Q: The target is a glutathione S-transferase family protein from Gammaproteobacteria: MKLYGALASPYVARVAMFASLKGIDLPMESPPGGMGSDEYRRINPTGKIPSLMTGGHCIAESEVICEYLESVYPEPALIPADPLGQAQTRMVSRMTDLYVAPHNSPLRSMKDPAHRKQAVIDRQAKEFAHGFSIIAHYMGPGPFAVGDQPTMGDCALAPFIGMLRRGVFPFFTEIPDPTVGDGRLVDWWNALEGHPACKLSIDTYDESLDDFLKWLADRLAKREQGDG

The starting minibinder is: GKKEAVLPLKSNGDYAVLALEYSEDELKVYQIFEMTEETVEKVKELLKKPMKEKKAKKILERVKKRLKGVDDFIDFDNIEEAEVYNLDPEED

Here is the predicted structure of the unmutated complex.
Amino acid sequence: MKLYGALASPYVARVAMFASLKGIDLPMESPPGGMGSDEYRRINPTGKIPSLMTGGHCIAESEVICEYLESVYPEPALIPADPLGQAQTRMVSRMTDLYVAPHNSPLRSMKDPAHRKQAVIDRQAKEFAHGFSIIAHYMGPGPFAVGDQPTMGDCALAPFIGMLRRGVFPFFTEIPDPTVGDGRLVDWWNALEGHPACKLSIDTYDESLDDFLKWLADRLAKREQGDG
Amino acid sequence: GKKEAVLPLKSNGDYAVLALEYSEDELKVYQIFEMTEETVEKVKELLKKPMKEKKAKKILERVKKRLKGVDDFIDFDNIEEAEVYNLDPEED
Repeated sequence: MKLYGALASPYVARVAMFASLKGIDLPMESPPGGMGSDEYRRINPTGKIPSLMTGGHCIAESEVICEYLESVYPEPALIPADPLGQAQTRMVSRMTDLYVAPHNSPLRSMKDPAHRKQAVIDRQAKEFAHGFSIIAHYMGPGPFAVGDQPTMGDCALAPFIGMLRRGVFPFFTEIPDPTVGDGRLVDWWNALEGHPACKLSIDTYDESLDDFLKWLADRLAKREQGDG
Repeated sequence: GKKEAVLPLKSNGDYAVLALEYSEDELKVYQIFEMTEETVEKVKELLKKPMKEKKAKKILERVKKRLKGVDDFIDFDNIEEAEVYNLDPEED
């Protein structure tokens, strides 16, 4: 069983966090033939990451992959056993993808002052604020996304916060980090930071770019020795 | 044999670095890291010596063809700036 992906993707990181919290050893590889390849499209016509290869079957969609892993490895449970808890977990996951994730793409190129369009930024700021409000409402008292233990809901949102911290919040003051200051998402983030396995997953995602840069520096040091 | 390279680029004011493997007849893009202009310039400082322009252009055209219409985040059809850097020792 292996995951096709790259940890820079928050959707891939969602599955990685989920697998880590379940104690699953889930090897990650680049897609066969690389991104955009006809080889990958033959096994996953979406061409997108992540996908899970298991028993000759390719399973697409990060939430579906998490549900599959939950079914095959039911312990420790990351989806509550009770019907309301199941609904709450899936609502947080779905609301992330429907009401938060789509607002990143329109900000593309807007980090560059020459390409900034203030009306676009202001609109996404309103949409982000609304989306975070929706998620906070459905999370209830917490402190995790659903109740007092991590679930698929936490795995769905946490990597997107990490992506937004890297690429949005520092560049767009109109879009404040909802995990800073006061409020339900602050309490939520503090709960994740206080949970060793969740914190490890958050740190792994946050460090992925720096890890790439360190790998590159080390790789180039070896190249220079070989040139000598 | 296959060689490893990185390709820093700019498209419509967005910056990224691609990690890839290539040979005369194969190309595999296995990472796309969106990053800032500052970080791309740091990457170029570490890499120092880009491929010769003619060789780099061939690789870039293969990358553009491979990634045409694939990614909603980086516009690979409208790359403004790009360079290619080998990660392997020696060669040219």

A: All structures here, and all verdicts on whether a mutation helps, hurts or leaves binding alone, come from computation rather than measurement.

Q: What does N12K do? The binder's N12, in a loop, only grazes the target's S109 and H115.

A: The mutant is predicted to bind better and becomes the template. K12 packs against both residues, probably because lysine's longer chain spans a gap that asparagine leaves open.

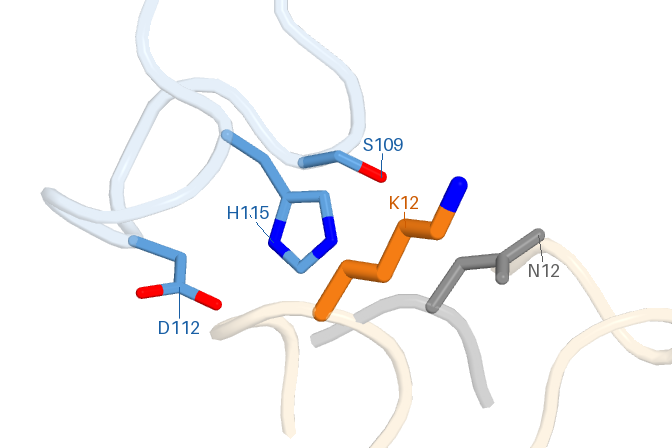
N12K beside the target's S109, D112 and H115, with the old side chain gray, the new one orange and target residues blue. Dashes in these pictures mark polar contacts in a single prediction; the description keeps to bonds found in a majority of the models.

Q: What about Y30H with T39Q? Y30, on the third strand, brushes the target's A6, S30, M35 and W215, while T39, in the first helix, brushes its L209 and L213.

A: This pair is also predicted to bind better, and both are carried forward. H30 hydrogen-bonds to the target's S30, and Q39 packs on its L209. Two marginal contacts become firmer, though either could account for the gain.

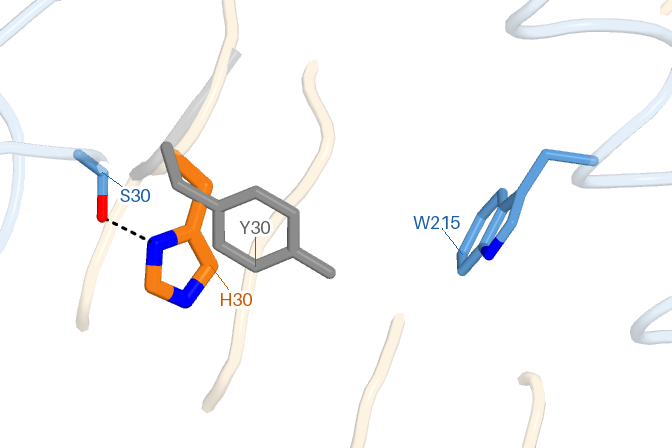
Y30H with the target's S30 and W215.

Q: And V29L? This third-strand valine makes a backbone-to-backbone hydrogen bond with the target's M35.

A: It is predicted to bind much worse. L29 keeps the bond and adds packing on that methionine, but the binder's L67 loses its own contact there, and its D71 and D72 lose contacts too. Leucine, which suits strands less well than valine, may disturb its neighbours.

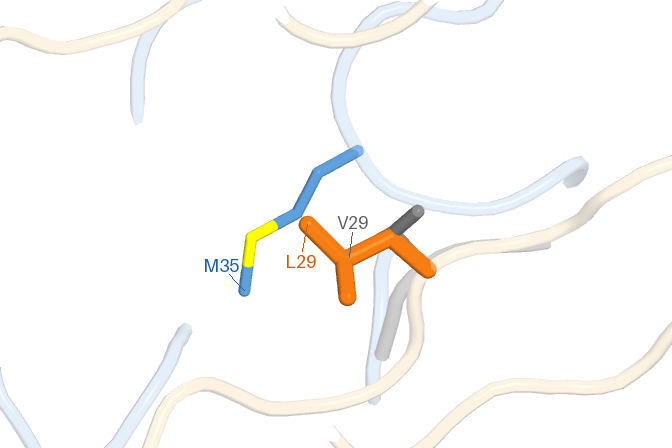
V29L against the target's M35.

Q: How about E4G, K12R, G13N and E34Y together? E4, on the first strand, forms a salt bridge with the target's R219, and K12 packs on its S109 and H115. G13 lies loosely by the target's K111 and D112, and E34 by its R166.

A: The mutant is predicted to bind worse. The binder shifts, bringing R12 to the target's P170 and F171, and Y34 to its A8, R166, Y205 and S208. N13 has no lasting partner. The new contacts apparently fail to repay the loss of the salt bridge and of packing on the target's L209.

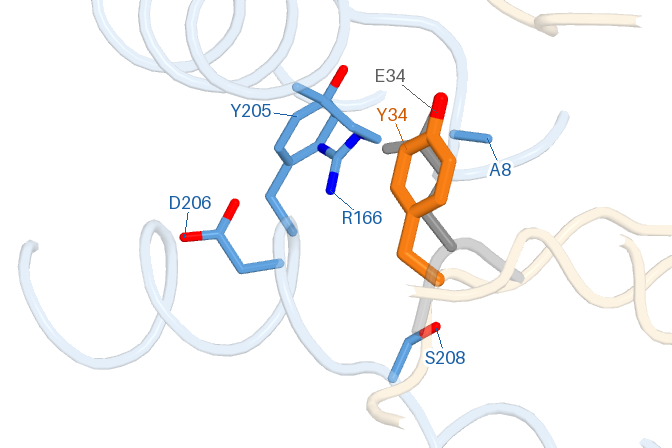
E34Y, with the old binder laid onto the new pose, near the target's A8, R166, Y205 and S208.

Q: What of D14N with V29I? D14, on the second strand, hydrogen-bonds to the backbone of the target's S109, and V29 to that of its M35.

A: The prediction is that it binds worse. N14 bonds to the target's R108 backbone instead, and I29 packs on the target's M35 while the binder's I32 loses that contact. Either rearrangement could be responsible.

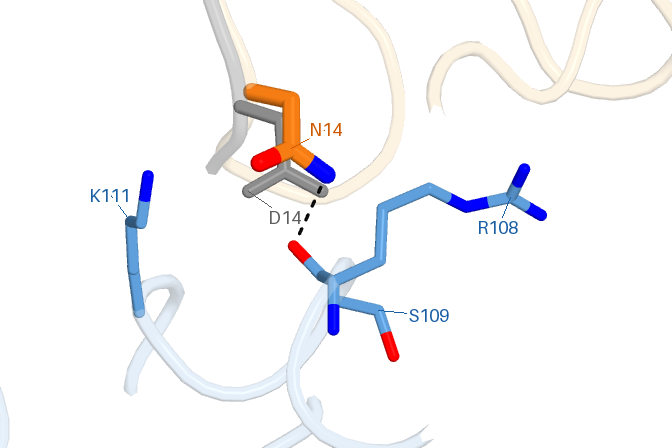
D14N near the target's R108, S109 and K111.

Q: And H30T with D75Q? H30 hydrogen-bonds to the target's S30, and the loop residue D75 packs on its R108.

A: This one is predicted to bind far worse. T30 still touches the serine but makes no hydrogen bond, and Q75 scarcely reaches the arginine. Both the lost bond and the lost negative charge beside R108 are plausible causes.

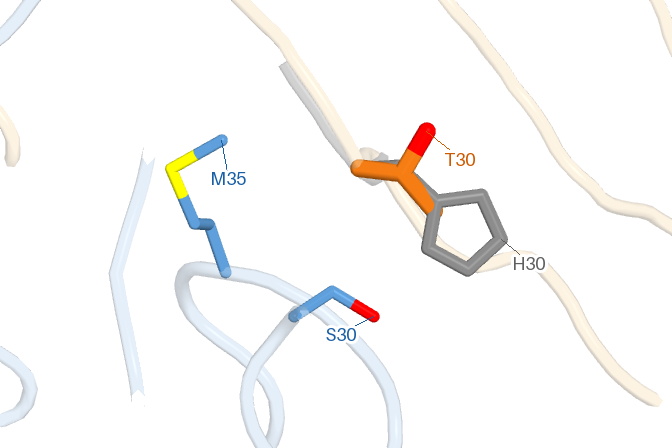
H30T with the target's S30 and M35.

Q: What happens with D72S and E91A, both in loops? D72 rests on the target's S105, and E91 forms a salt bridge with its R223.

A: It is predicted to bind about as well, so the template stays. A91 loses the bridge, while the backbones of S72 and the binder's F73 bond to the target's R108. Gains may offset losses, or a bridge so near the chain's end may matter little.

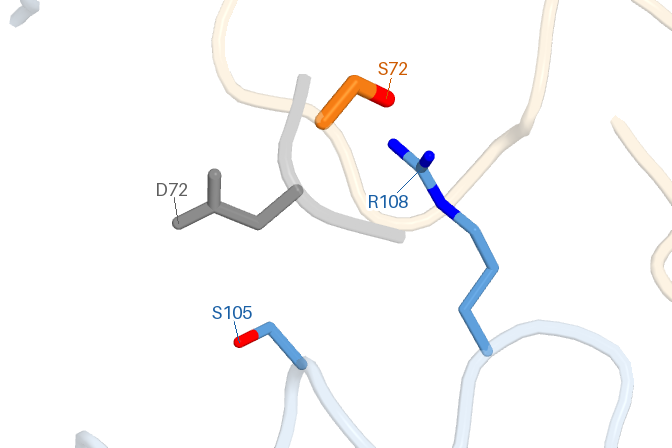
D72S beside the target's S105 and R108.

Q: What about R66Q alone? From the second helix, R66 hydrogen-bonds to the backbone of the target's G33 and lies along its M35, G36 and S37.

A: The mutant is predicted to bind worse. Q66 retains only the packing on S37, suggesting that in this template the shorter side chain cannot cover the loop.

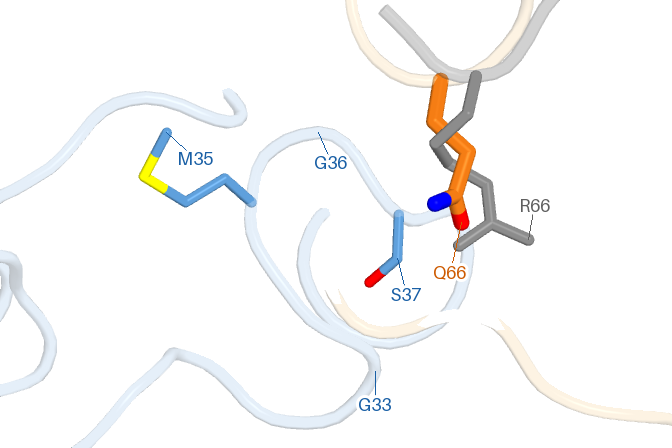
R66Q along the target's G33, M35, G36 and S37.

Q: Suppose P8I, V29I, R66Q and F73K come together? P8, on the first strand, has no stable target contact. V29 and R66 hold the target's G33–S37 loop, and F73 skims its N104, R108 and K111.

A: The combination is predicted to bind better, and all four enter the template. Q66 now hydrogen-bonds to the backbones of the target's G33 and M35, and I29 packs on that methionine. I8 and K73 make little or no contact. Glutamine's fit seems to depend on its surroundings, but no single mutation can take the credit.

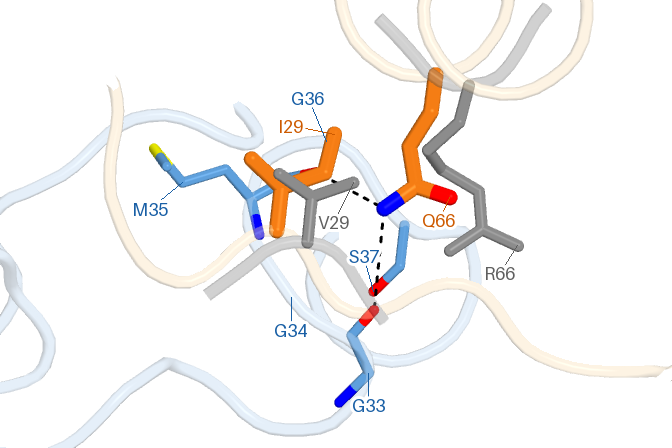
R66Q and V29I around the target's loop from G33 to S37.

Q: What about K12N, V17M, F33T and L47I? K12 engages the target's S109, D112 and H115. The strand residues V17 and F33 share its F212, F33 also meets its A8, S208 and L209, and the loop residue L47 touches its L216.

A: This mutant is predicted to bind much worse, and no reliable pose emerges, so new contacts cannot be described. Removing F33's ring from a largely hydrophobic patch is one suspect, as is undoing N12K.

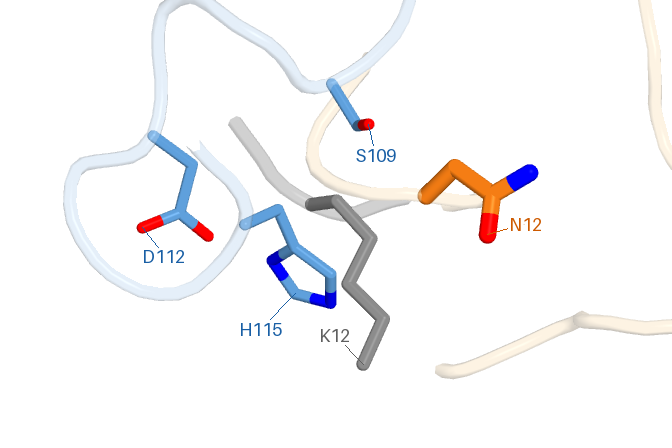
K12N near the target's S109, D112 and H115.

Q: And D14S, Q66V, D72W and N78A? D14 contacts the target's R108 and S109 and forms a salt bridge with its K111. Q66 bonds to the target's G33 and M35, D72 touches its S105 and R108, and N78 grazes its S109.

A: Together they are predicted to bind far worse. S14 makes only a hydrogen bond to the target's R108 backbone, V66 cannot replace glutamine's hydrogen bonds, and W72 and A78 find no steady partners. The combined loss of polar contacts is the likely cause.

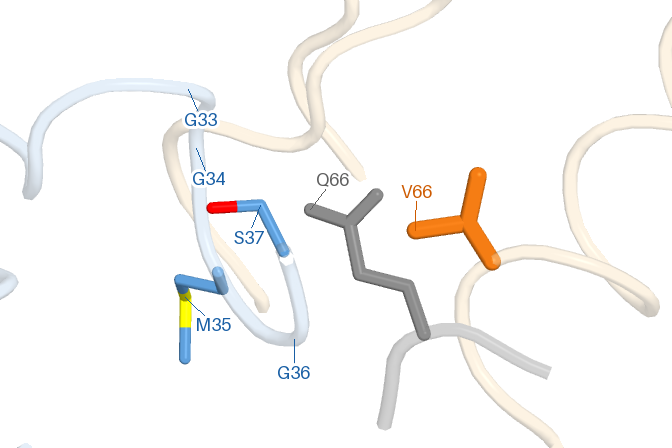
Q66V by the target's loop from G33 to S37.

Q: How about the loop mutations K12Y, V70N and K73M, plus Q31W on the third strand? K12 holds the target's S109, D112 and H115, V70 packs on its G47 and K48, and Q31 on its A6. K73 hardly reaches its R108 and M163.

A: The mutant is predicted to bind much worse, with no trustworthy placement on the target. The two bulky aromatics may not fit, but there are no contacts to confirm that.

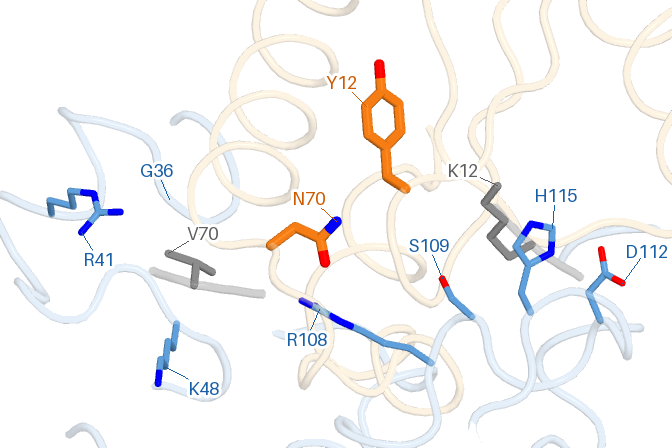
K12Y and V70N, with the mutant laid onto the template's pose, near the target's K48, S109, D112 and H115.

Q: What of K28L, F33W, D72Y and D75W? K28, on the third strand, lies on the target's G33 and G34, and F33 on its A8, S208, L209 and F212. Both aspartates contact its R108, with D72 also at S105 and D75 at S109.

A: It is predicted to bind worse. W33 keeps the same partners, but L28 retains only the target's G33, and Y72 and W75 make only faint contact. The target's polar R108 loop probably suits aspartates better than large rings.

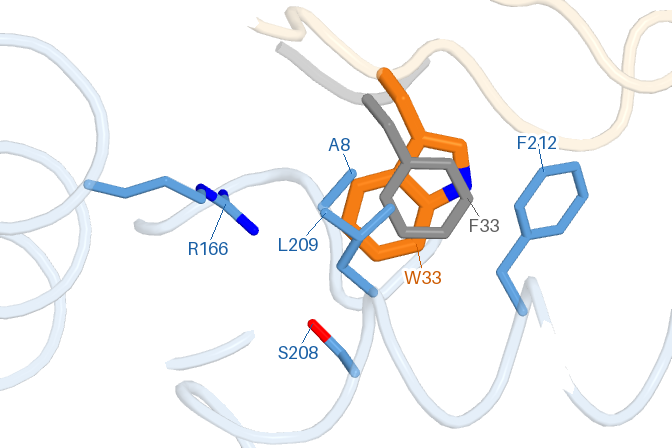
F33W among the target's A8, S208, L209 and F212.

Q: And E4D, E34F, E80D and L87M? E4 pairs with the target's R219, E34 grazes its R166, and E80 sits near its like-charged D112. The loop residue L87 packs on the target's W215, L216 and R219.

A: This set is predicted to bind far worse. D4 forms salt bridges with the target's R219 and R223, while F34 and D80 change little. M87 packs on the target's L216 and L220, giving up W215 and R219, which may contribute. The contacts do not readily explain so large a drop.

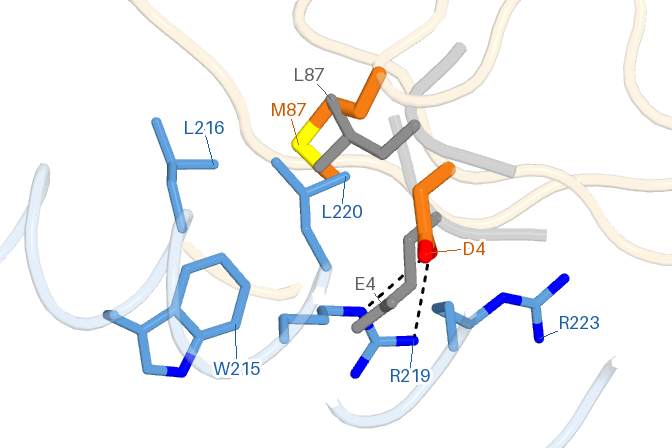
L87M and E4D along the target's W215, L216, R219, L220 and R223.

Q: What does D14N do alone? D14 packs on the target's R108, bonds to its S109 backbone and pairs with its K111.

A: On its own it is predicted to bind worse. N14 keeps only the packing on R108. Asparagine is about aspartate's size but neutral, so the negative charge probably matters beside this basic loop.

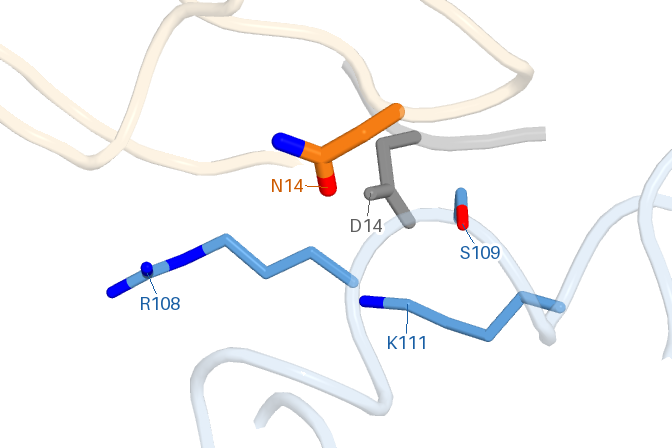
D14N with the target's R108, S109 and K111.

Q: And L87Y? L87 lies against W215, L216 and R219 on a target helix and makes a backbone hydrogen bond to R219.

A: The mutant is predicted to bind worse. Y87 packs on all three and on the target's L220, but the backbone bond is gone. The ring may hold the binder's loop in a poorer position despite touching more.

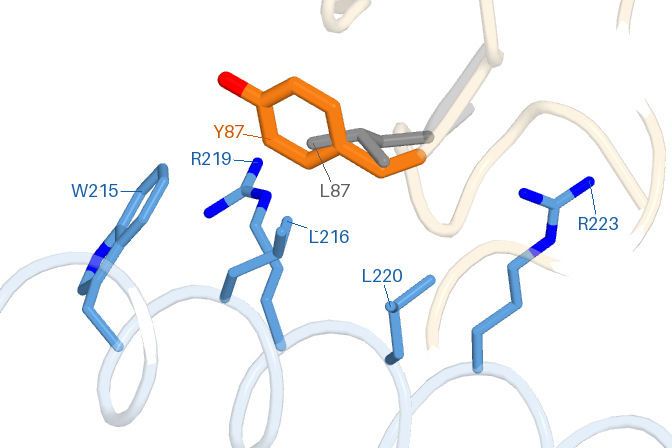
L87Y against the target's W215, L216, R219 and L220.

Q: What about D14N with E90D? D14 engages the target's R108, S109 and K111, while E90, in the binder's tail, has no lasting contact.

A: The pair is predicted to bind worse. N14 again loses the hydrogen bond and salt bridge, and D90 stays free. Given its effect alone, D14N is the likely cause.

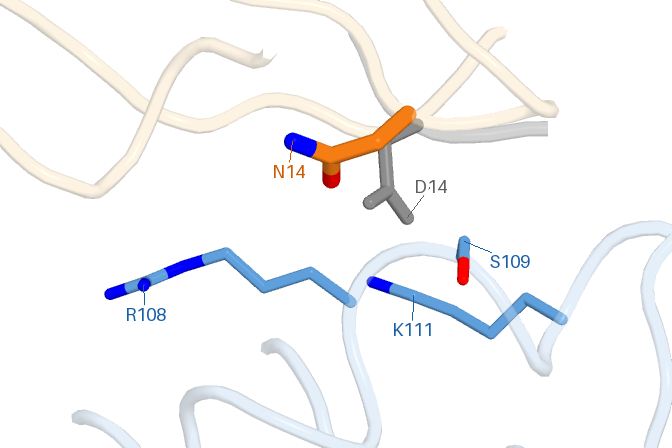
D14N beside the target's R108, S109 and K111.

Q: And E90D alone, where the glutamate has no steady partner?

A: It is predicted to bind about the same, and the template is unchanged. D90 has no steady partner either, so shortening the side chain at constant charge appears to matter little.

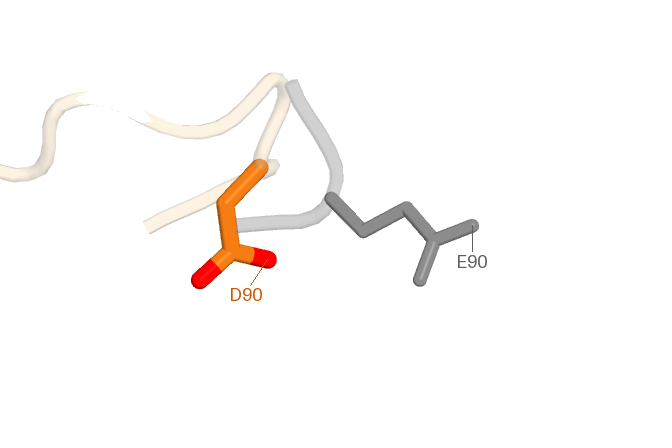
E90D, with no target residue close enough to be drawn.

Q: Which design comes out best overall?

A: The template carrying P8I, N12K, V29I, Y30H, T39Q, R66Q and F73K is predicted to bind much better than the start, with a confidently modelled interface. Its sequence is: GKKEAVLILKSKGDYAVLALEYSEDELKIHQIFEMTEEQVEKVKELLKKPMKEKKAKKILERVKKQLKGVDDKIDFDNIEEAEVYNLDPEED

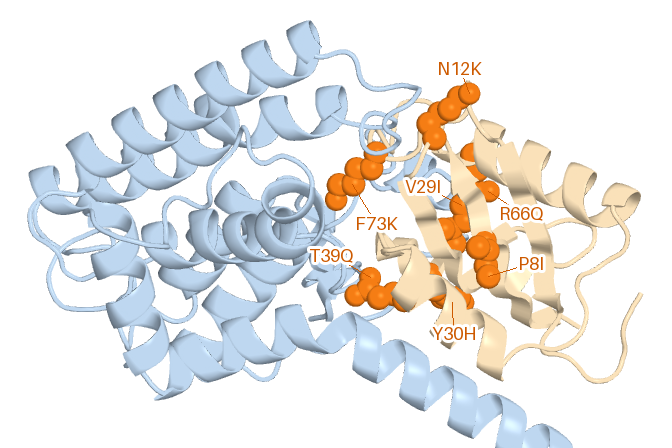
The final complex, with the target pale blue, the binder pale orange and side chains that differ from the start as orange spheres.

Q: What does this target want from a binder?

A: The predictions favor hydrophobic cover of the target's L209–L216 helix face, supplied by the binder's V17, F33, M35, V43, L46, L47 and L87, with leucine preferred to tyrosine at 87. Further along, the binder's E4 and K48 complement the target's R219 and E224.

At the target's R108–H115 loop, they favor lysine at binder position 12 and a negative charge at 14, both supported by single mutations. D75 may help too. At the target's S30–S37 loop, they favor a hydrogen-bonding histidine at 30, valine or isoleucine at 29, and a long polar side chain at 66, with glutamine doing well only alongside other changes.

They disfavor leucine at 29, neutralizing D14 and, less certainly, shrinking F33 or placing large aromatics at 12, 31, 72 and 75. Extra contacts alone do not ensure better predicted binding, especially when neighbouring contacts or hydrogen bonds are lost.